Scientist: The target is a cytoplasmic protein from Enterobacteriaceae: MNQYLESFCDIFAEAIERYRFDVSATDEDTIVLAQKTYQLKFVMWREAVEVSFCELKTDNSVLVYNVRDFIITQMKDEDRAIPENAVQPGWSEVYKRNICSLYHFSNALKHRLPSMLKGNMDWLELYEKSEWYREPKYENRCI

The starting minibinder is: DEEAFVALYRVVKDMDLDEKEALHDALEERSEGDPEVARLFEIFKRIQDPDFRFPPGFAERLARR

The predicted pose of the binder on its target:
């Protein structure tokens, strides 16, 4: 059971519908937006959200780019605005923080990096030349 | 300060999640008896902050590998 899944689907509803993602909670901390040639993977680890772009390379492997910090550098202040009542007072502080972060990433992807949502690689050249670049890793396909 | 932040960021940025979990637990365990470790633990937690914003000049400081 993934405690973030219901809120995640609300936060990313527009992106899921527009880009026709399949949504999978692959474990209690991981949610994947899946398309035919790419995936966006979100890992809620303690009070942090890790974000990866996963490029399908073969039938069984993906190339995983950790893009969290890169996306943060593209955010503007307006991307950090969240809806009133986006968090509930009965939620833990960790849960509230991660929900806020998911809103921030959803807004930033929509407004600043729609190429990641579309699955085209236009963002890659800037990412690779940035100080936020992390060596990508080959992984087995989660799904 | 910024130099400690840059130094720790360079170490943490290439860690996978299992490595980060191990570092978190080690810093947490040792922080009660050592103020310098407690400082490093607070910096580590700031790197993971969902509202994280890179401080001014941070990119230039990272470029000095």
């Amino acid at each position: 059971m993934n405690q973030y899944l219901e809120s995640f689907c609300d936060i990313f509803a527009e992106a899921i519908e527009r880009y026709r993602f399949d949504v999978s909670a692959t474990d209690e901390d991981t949610i994947v937006l899946a398309q035919k040639t790419y995936q966006l993977k979100f890992v809620m680890w303690r009070e942090a959200v890790e974000v990866s772009f996963c490029e399908l390379k073969t039938d069984n492997s993906v190339l995983v780019y950790n893009v969290r910090d890169f996306i943060i550098t593209q955010m503007k202040d307006e991307d950090r605005a969240i809806p009133e009542n986006a968090v509930q007072p009965g939620w833990s502080e960790v849960y509230k923080r991660n929900i806020c972060s998911l809103y921030h990433f959803s807004n930033a992807l929509k407004h600043r990096l729609p190429s990641m949502l579309k699955g085209n690689m236009d963002w890659l050249e800037l990412y690779e030349k940035s100080e936020w670049y992390r060596e990508p890793k080959y992984e087995n396909r989660c799904i | 300060d910024e130099e400690a932040f840059v130094a720790l960021y360079r170490v943490v940025k290439d860690m996978d999640l299992d490595e980060k979990e191990a570092l978190h637990d080690a810093l947490e365990e040792r922080s009660e008896g050592d103020p310098e470790v407690a400082r490093l633990f607070e910096i580590f937690k700031r790197i993971q902050d969902p509202d994280f914003r890179f401080p001014p000049g941070f990119a230039e400081r990272l470029a000095r590998r």

All structures and binding outcomes here are computed, not measured.

The binder's Lys20 touches target Trp45 and pairs with Glu50 near Arg134, while its Phe52 only grazes the surface. What is the net effect of Lys20Arg+Phe52Trp on binding?

Colleague: Essentially none is predicted, so the start remains the working design. Arginine keeps the same charge and partners, and tryptophan stays peripheral, which probably explains the tie.

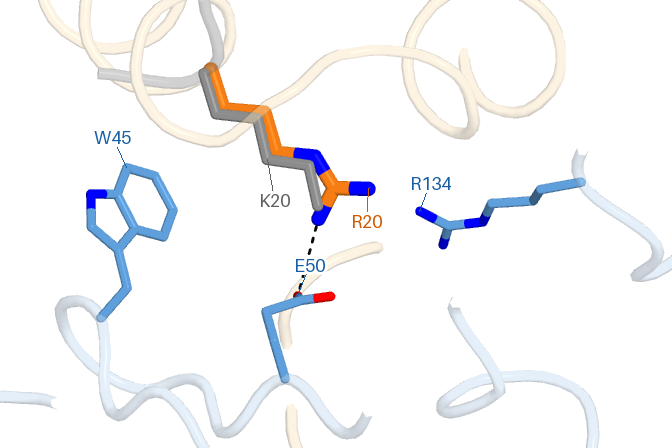
Lys20Arg, with the old side chain gray, the new one orange, and target Trp45, Glu50 and Arg134 blue. Each close-up shows one of several predicted models, with close polar atoms joined by dashes; only those that persist from model to model count as bonds in the text.

Scientist: Binder Lys13 hydrogen-bonds to target Tyr133 and Arg134, Asp16 skims target Lys137, and Leu17 rests against target Val43 and Trp45. Weaker or stronger with Lys13Thr+Asp16Ser+Leu17Tyr?

Colleague: Weaker, by prediction. The binder cannot be placed reliably, so there are no contacts to explain the loss.

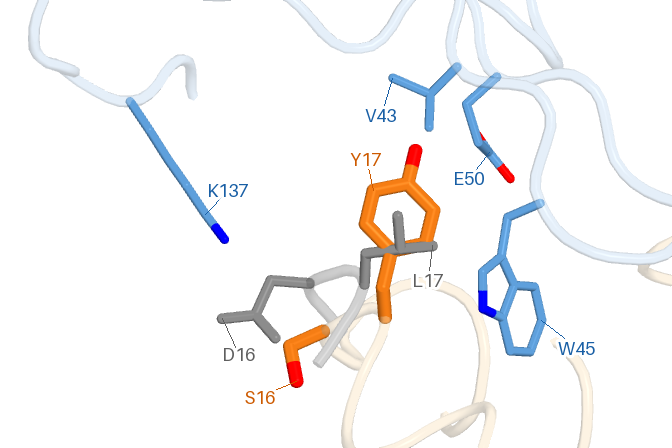
Leu17Tyr and Asp16Ser beside target Val43, Trp45, Glu50 and Lys137.

Scientist: Lys13Asp+Phe58Ile replaces that same lysine and a phenylalanine that brushes target Trp132. Is it an improvement?

Colleague: No, a large predicted regression, with no dependable placement. Aspartate might be repelled by the target's nearby Asp69 and Glu131, but its effect isn't isolated.

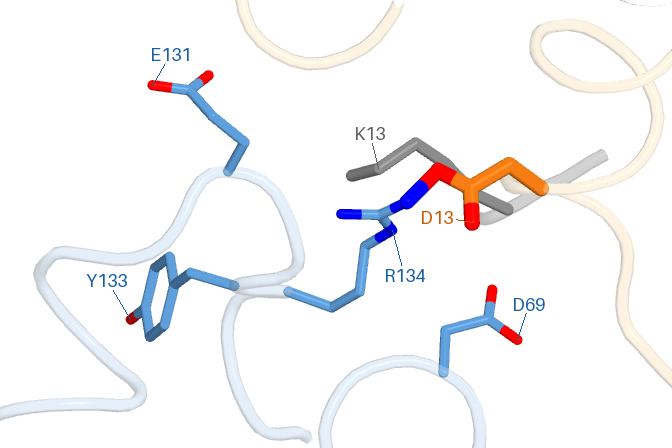
Lys13Asp with target Asp69, Glu131, Tyr133 and Arg134.

Scientist: Binder Asp14 grazes target Arg134 and Lys137, His24 touches target Trp45 and hydrogen-bonds to Arg46, and Gln48 also meets that tryptophan. Judge Asp14Asn+His24Tyr+Gln48Met: does binding drop?

Colleague: No, predicted binding climbs, and this becomes the working design. Tyr24 lies against target Arg46 and hydrogen-bonds to Glu47. Met48 contacts target Trp45 and Ala48, with its backbone bonding to Arg68. Methionine may suit that nonpolar patch better than an amide, though the credit can't be divided, and binder Glu21 and Phe44 lose contacts.

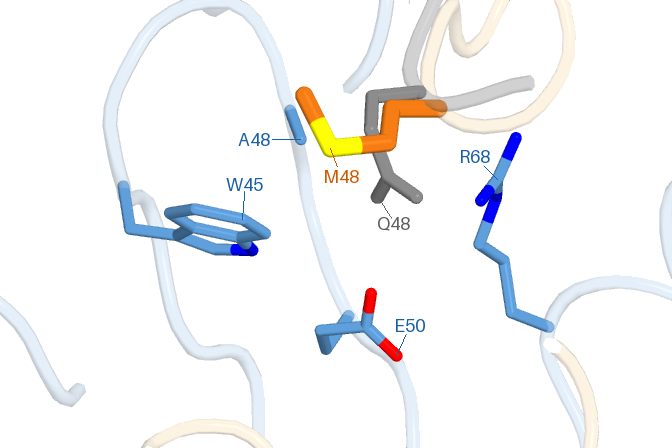
Gln48Met among target Trp45, Ala48, Glu50 and Arg68.

Scientist: Tyr24Leu+Phe52Val+Phe58Leu replaces that new tyrosine and two rings making little contact. Could it give a tighter hold?

Colleague: No, the modelled hold stays similar, and the working design stands. Leu24 still touches target Arg46 but loses the bond to Glu47. Val52 meets target Ile72 and bonds through its backbone to Arg80, perhaps compensating.

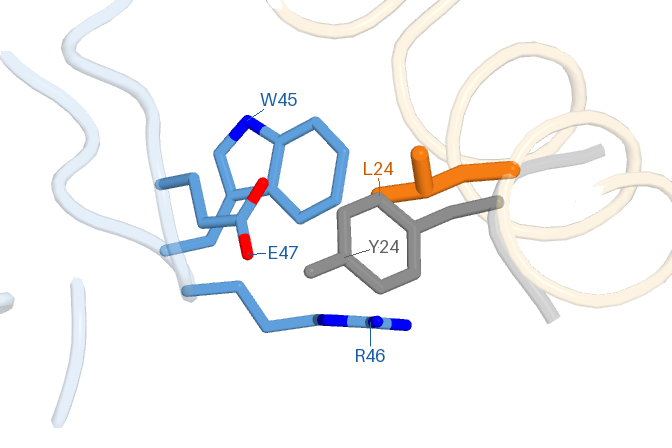
Tyr24Leu beside target Trp45, Arg46 and Glu47.

Scientist: Binder Met15 bonds through its backbone to target Arg134, Glu21 touches target Trp45, and Tyr24 spans target Arg46 and Glu47. Would you expect Met15Phe+Glu21Leu+Tyr24Lys to help engagement?

Colleague: No, it is predicted to hinder it greatly. No trustworthy arrangement emerges, so I can only guess that removing an acid and adding lysine near the target's positive Arg46 is unfavorable.

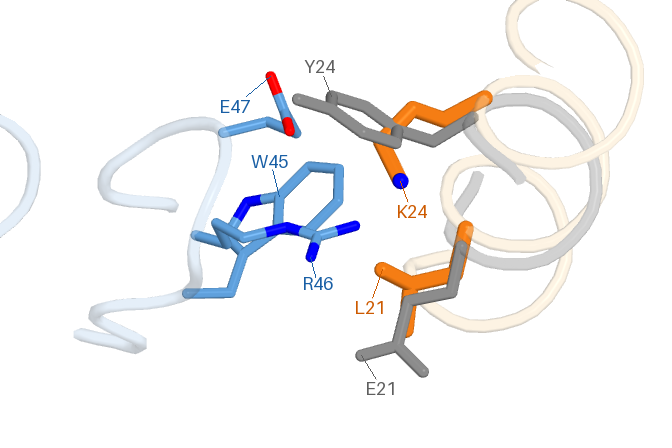
Tyr24Lys and Glu21Leu with target Trp45, Arg46 and Glu47.

Scientist: The backbones of binder Ile47 and Asp49 bond to target Arg68, and the aspartate forms a salt bridge with target Arg97. What is the net effect of Ile47Leu+Asp49Gly?

Colleague: A large predicted gain, and both are carried forward. Leu47 keeps its bond, while Gly49 makes little contact. Elsewhere, binder Phe44 regains target Trp45 and the backbone of binder Lys45 bonds to target Arg97, though other hydrogen bonds go. Glycine may let the loop settle in a way that outweighs the lost salt bridge, but leucine could contribute too.

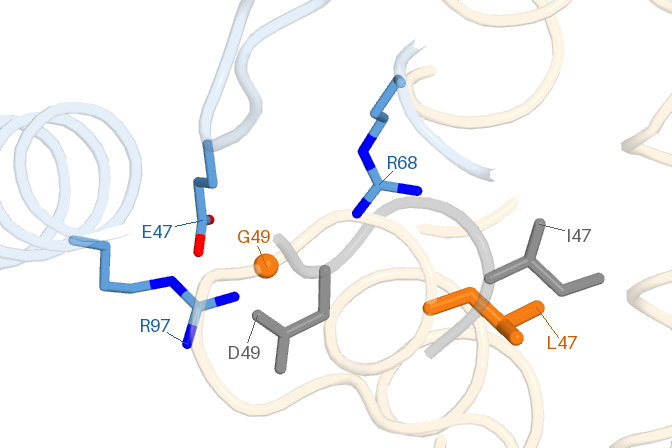
Asp49Gly and Ile47Leu near target Glu47, Arg68 and Arg97.

Scientist: Glu2 and Leu8, in the binder's first helix, make no lasting contact with the target. Weaker or stronger with Glu2Leu+Leu8Val?

Colleague: Stronger in the predictions, making this the working design. Neither new residue engages the target, but binder Phe58 and Leu62 now rest against target Trp132, and binder Lys13 bonds to the backbone of target Glu131. The effect seems indirect, perhaps through shifted helix packing.

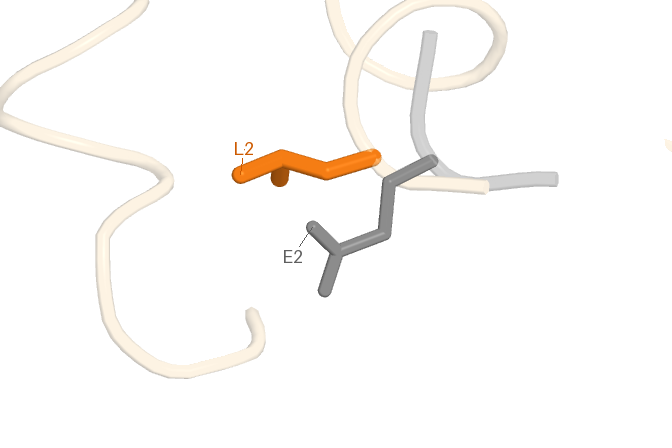
Glu2Leu, with no target residue close enough to draw.

Scientist: Binder Leu17 covers target Val43 and Trp45, while Phe54 nestles among target Asp69, Ile72, Thr73 and Trp132. Does Leu17Met+Phe54Met improve binding?

Colleague: No, it is a large computed regression. Met17 trades target Val43 for Glu50, and Met54 loses target Ile72. Flexible methionines probably fill these sites less well, so shape seems to matter as well as hydrophobicity.

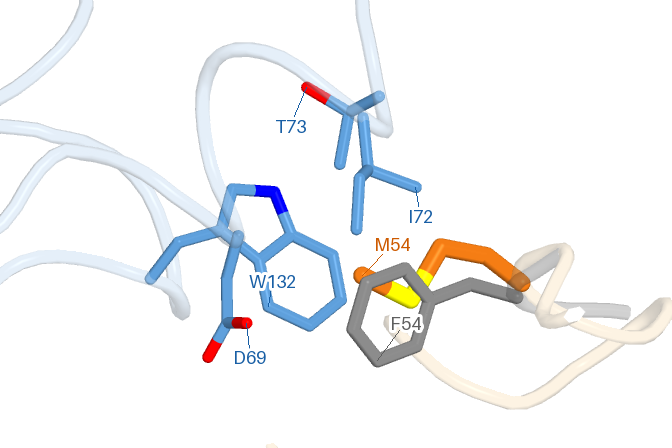
Phe54Met among target Asp69, Ile72, Thr73 and Trp132.

Scientist: Binder Lys45 skims target Glu47, Pro50 fits against target Arg97, Cys100 and Ser101, and Arg53 pairs with target Asp77. Judge Lys45Gln+Pro50Asn+Arg53Tyr: does binding drop?

Colleague: Yes, predicted binding drops. Gln45 gains a hydrogen bond to target Glu47, but Asn50 shifts to target Ser101 and Phe105, losing proline's backbone bonds to target Arg80 and His104. Tyr53 cannot form the salt bridge. Both loop rigidity and charge pairing may suffer.

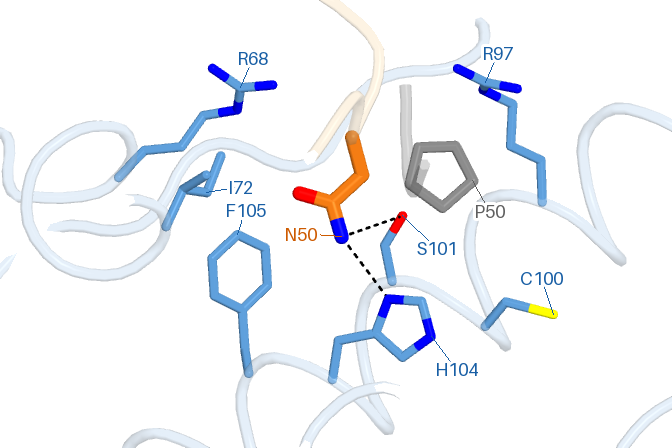
Pro50Asn with target residues including Arg97, Cys100, Ser101, His104 and Phe105.

Scientist: Binder Met15 has its backbone bond to target Arg134, and Met48 leans on target Trp45. Could Met15His+Met48Glu tighten the hold?

Colleague: No, the expected hold is looser. His15 has no lasting contact. Glu48 still touches target Trp45 but brings a negative charge close to target Glu50, probably a poor match.

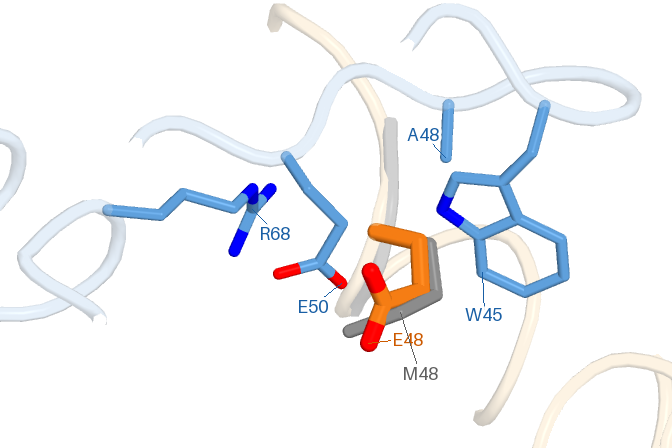
Met48Glu near target Trp45, Ala48, Glu50 and Arg68.

Scientist: Binder Tyr9 hydrogen-bonds to target Asp69 and touches Trp132, while Tyr24 bonds to target Glu47. Would you expect Tyr9Arg+Tyr24Thr to help?

Colleague: No, the prediction is that it hinders engagement severely. Arg9 forms a salt bridge with target Asp69, but Thr24 lacks tyrosine's hydrogen bond, and binder Glu21 leaves target Arg46. New charge pairing apparently cannot make up for removing both rings.

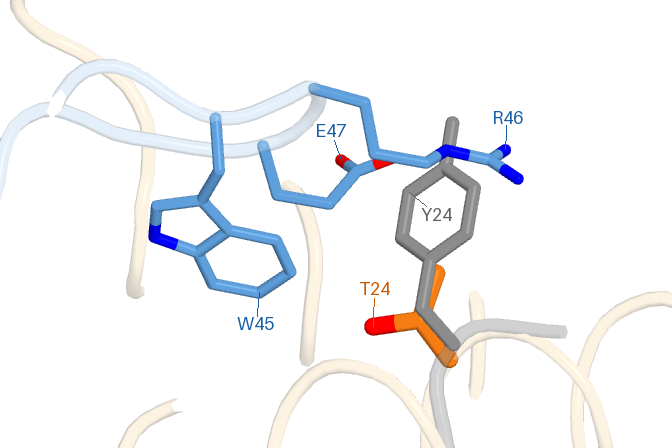
Tyr24Thr beside target Trp45, Arg46 and Glu47.

Scientist: Binder Lys20 and Arg53 pair with target Glu50 and Asp77 respectively, and Met48 meets target Trp45. What is the net effect of Lys20Arg+Met48Phe+Arg53Val?

Colleague: A large loss in predicted binding. Phe48 touches target Ala48 instead of Trp45, and Val53 forfeits the salt bridge. Arg20 keeps its partners and was tolerated earlier, so the other two are likelier causes.

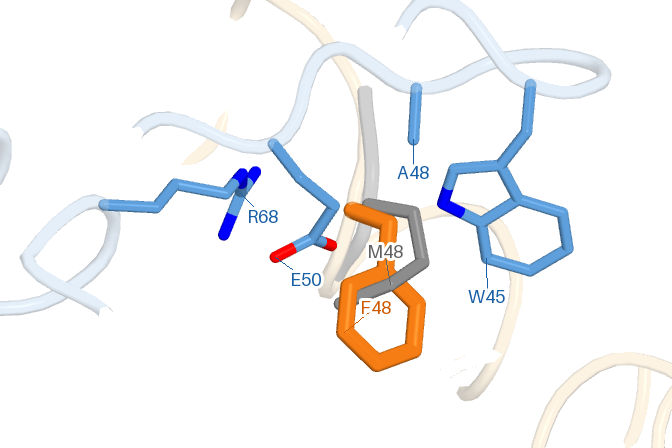
Met48Phe with target Trp45, Ala48, Glu50 and Arg68.

Scientist: Binder Lys13 bonds to target Glu131 and Arg134, Leu47 bonds to target Arg68, and Leu62 touches target Trp132. Weaker or stronger with Lys13Leu+Leu47Val+Leu62Tyr?

Colleague: Much weaker, as modelled. Val47 keeps its backbone bond, but Leu13 merely rests against target Arg134, and Tyr62 moves from target Trp132 to Glu131. Lost hydrogen bonding and poorer cover of the tryptophan could both contribute.

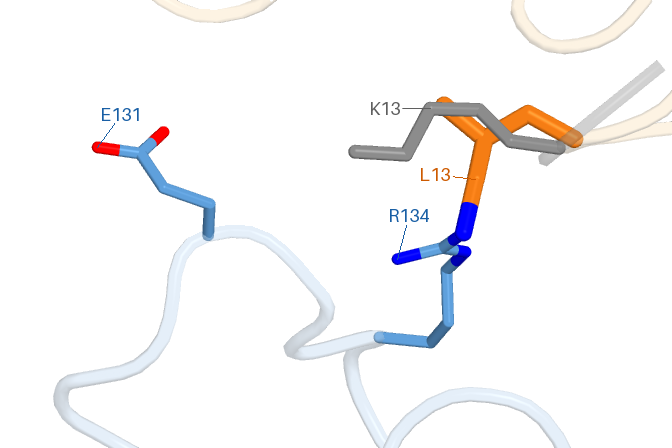
Lys13Leu beside target Glu131 and Arg134.

Scientist: Binder Leu40 has no persistent target contact, while Phe54 sits among target Asp69, Ile72, Thr73 and Trp132. Is Leu40Arg+Phe54Pro an improvement?

Colleague: No, a predicted regression. Pro54 reaches only target Trp132, presumably leaving the site underfilled. Arg40 stays off the interface, though it might disturb the binder's fold.

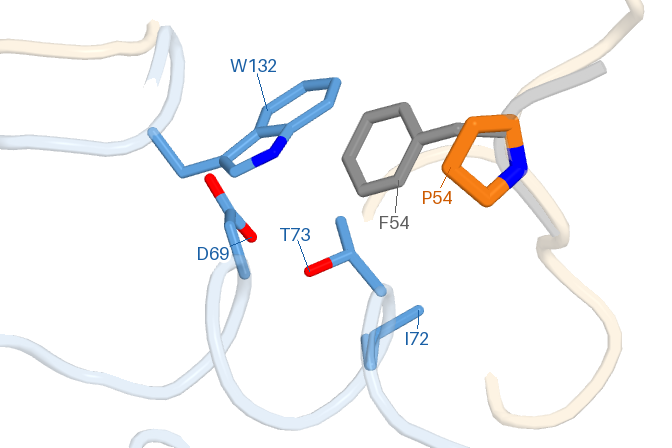
Phe54Pro with target Asp69, Ile72, Thr73 and Trp132.

Scientist: Binder Gly49 only brushes target Glu47, Arg68 and Ser101, and Arg53 lies along target Arg80 while pairing with Asp77. Judge Gly49Ala+Arg53Lys: does binding drop?

Colleague: Yes, computed binding drops. Lys53 keeps arginine's contacts and Ala49 remains marginal, so local contacts don't explain it. Binder Glu21 loses target Arg46, which may reflect a wider shift once the loop lacks glycine's freedom.

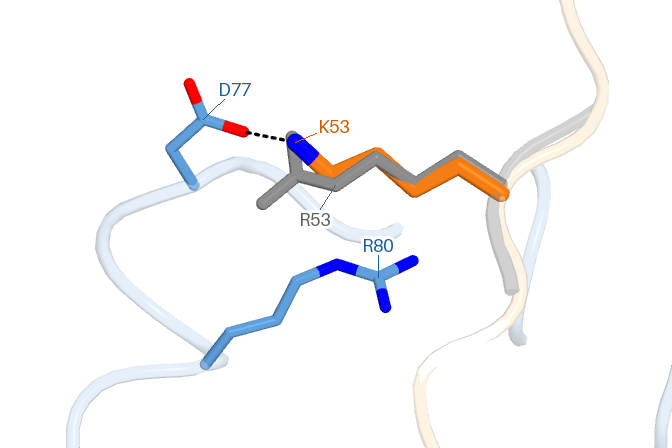
Arg53Lys beside target Asp77 and Arg80.

Scientist: Binder Lys13 bonds to the backbone of target Glu131, while Lys45 and Asp51 graze target Glu47 and Arg80 respectively. Could Lys13Gln+Lys45Tyr+Asp51Gln give a tighter hold?

Colleague: No, the predicted hold is far looser. Tyr45 gains contact with target Glu47 and Arg97, and Gln51 stays peripheral. But Gln13 loses the bond to target Glu131, and binder Met15 and Glu21 lose their links to target Arg134 and Arg46. Those losses may outweigh the added packing.

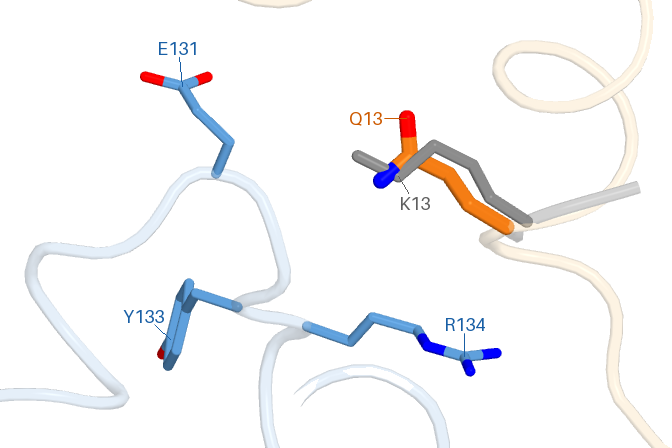
Lys13Gln near target Glu131, Tyr133 and Arg134.

Scientist: Which design comes out best overall?

Colleague: The one carrying Glu2Leu+Leu8Val+Asp14Asn+His24Tyr+Ile47Leu+Gln48Met+Asp49Gly. It is predicted to bind far better than the start, with a confidently modelled interface: DLEAFVAVYRVVKNMDLDEKEALYDALEERSEGDPEVARLFEIFKRLMGPDFRFPPGFAERLARR

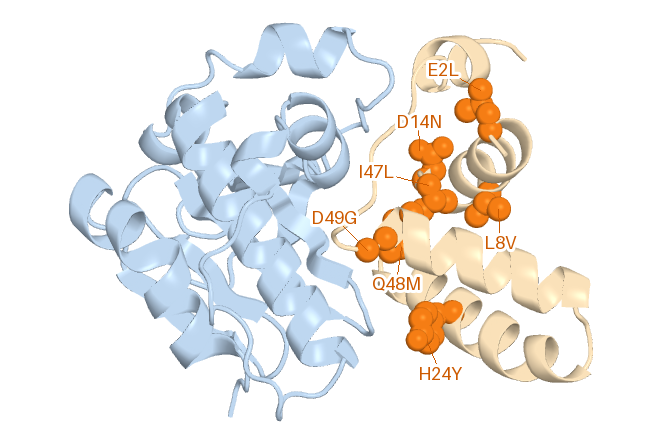
The final complex, with the target pale blue, the binder pale orange, and side chains that differ from the start as orange spheres.

Scientist: What does this target want from a binder?

Colleague: The predictions favor well-fitted cover for two target tryptophans. Trp45 takes the binder's Leu17, Phe44 and Met48, while Trp132 takes its Tyr9, Phe54, Phe58 and Leu62, with Phe54 also reaching target Ile72.

Around these, they favor complementary polar groups: binder Lys20 and Arg53 facing target Glu50 and Asp77, binder Glu21 and Asp25 facing target Arg46, and binder Lys13 reaching the target's backbone. Tyrosine suits binder position 24, though leucine is tolerated in one combination. Leu47 with Gly49 gives the largest predicted step, next to the closely fitted Pro50.

Designs fare worse when they replace binder Lys13, Leu17, Arg53 or Phe54, or put glutamate or phenylalanine at position 48. Those substitutions all come with others, so each warning is an inference. Even so, the predictions favor preserving the fit of the whole interface over adding a single salt bridge or a larger ring.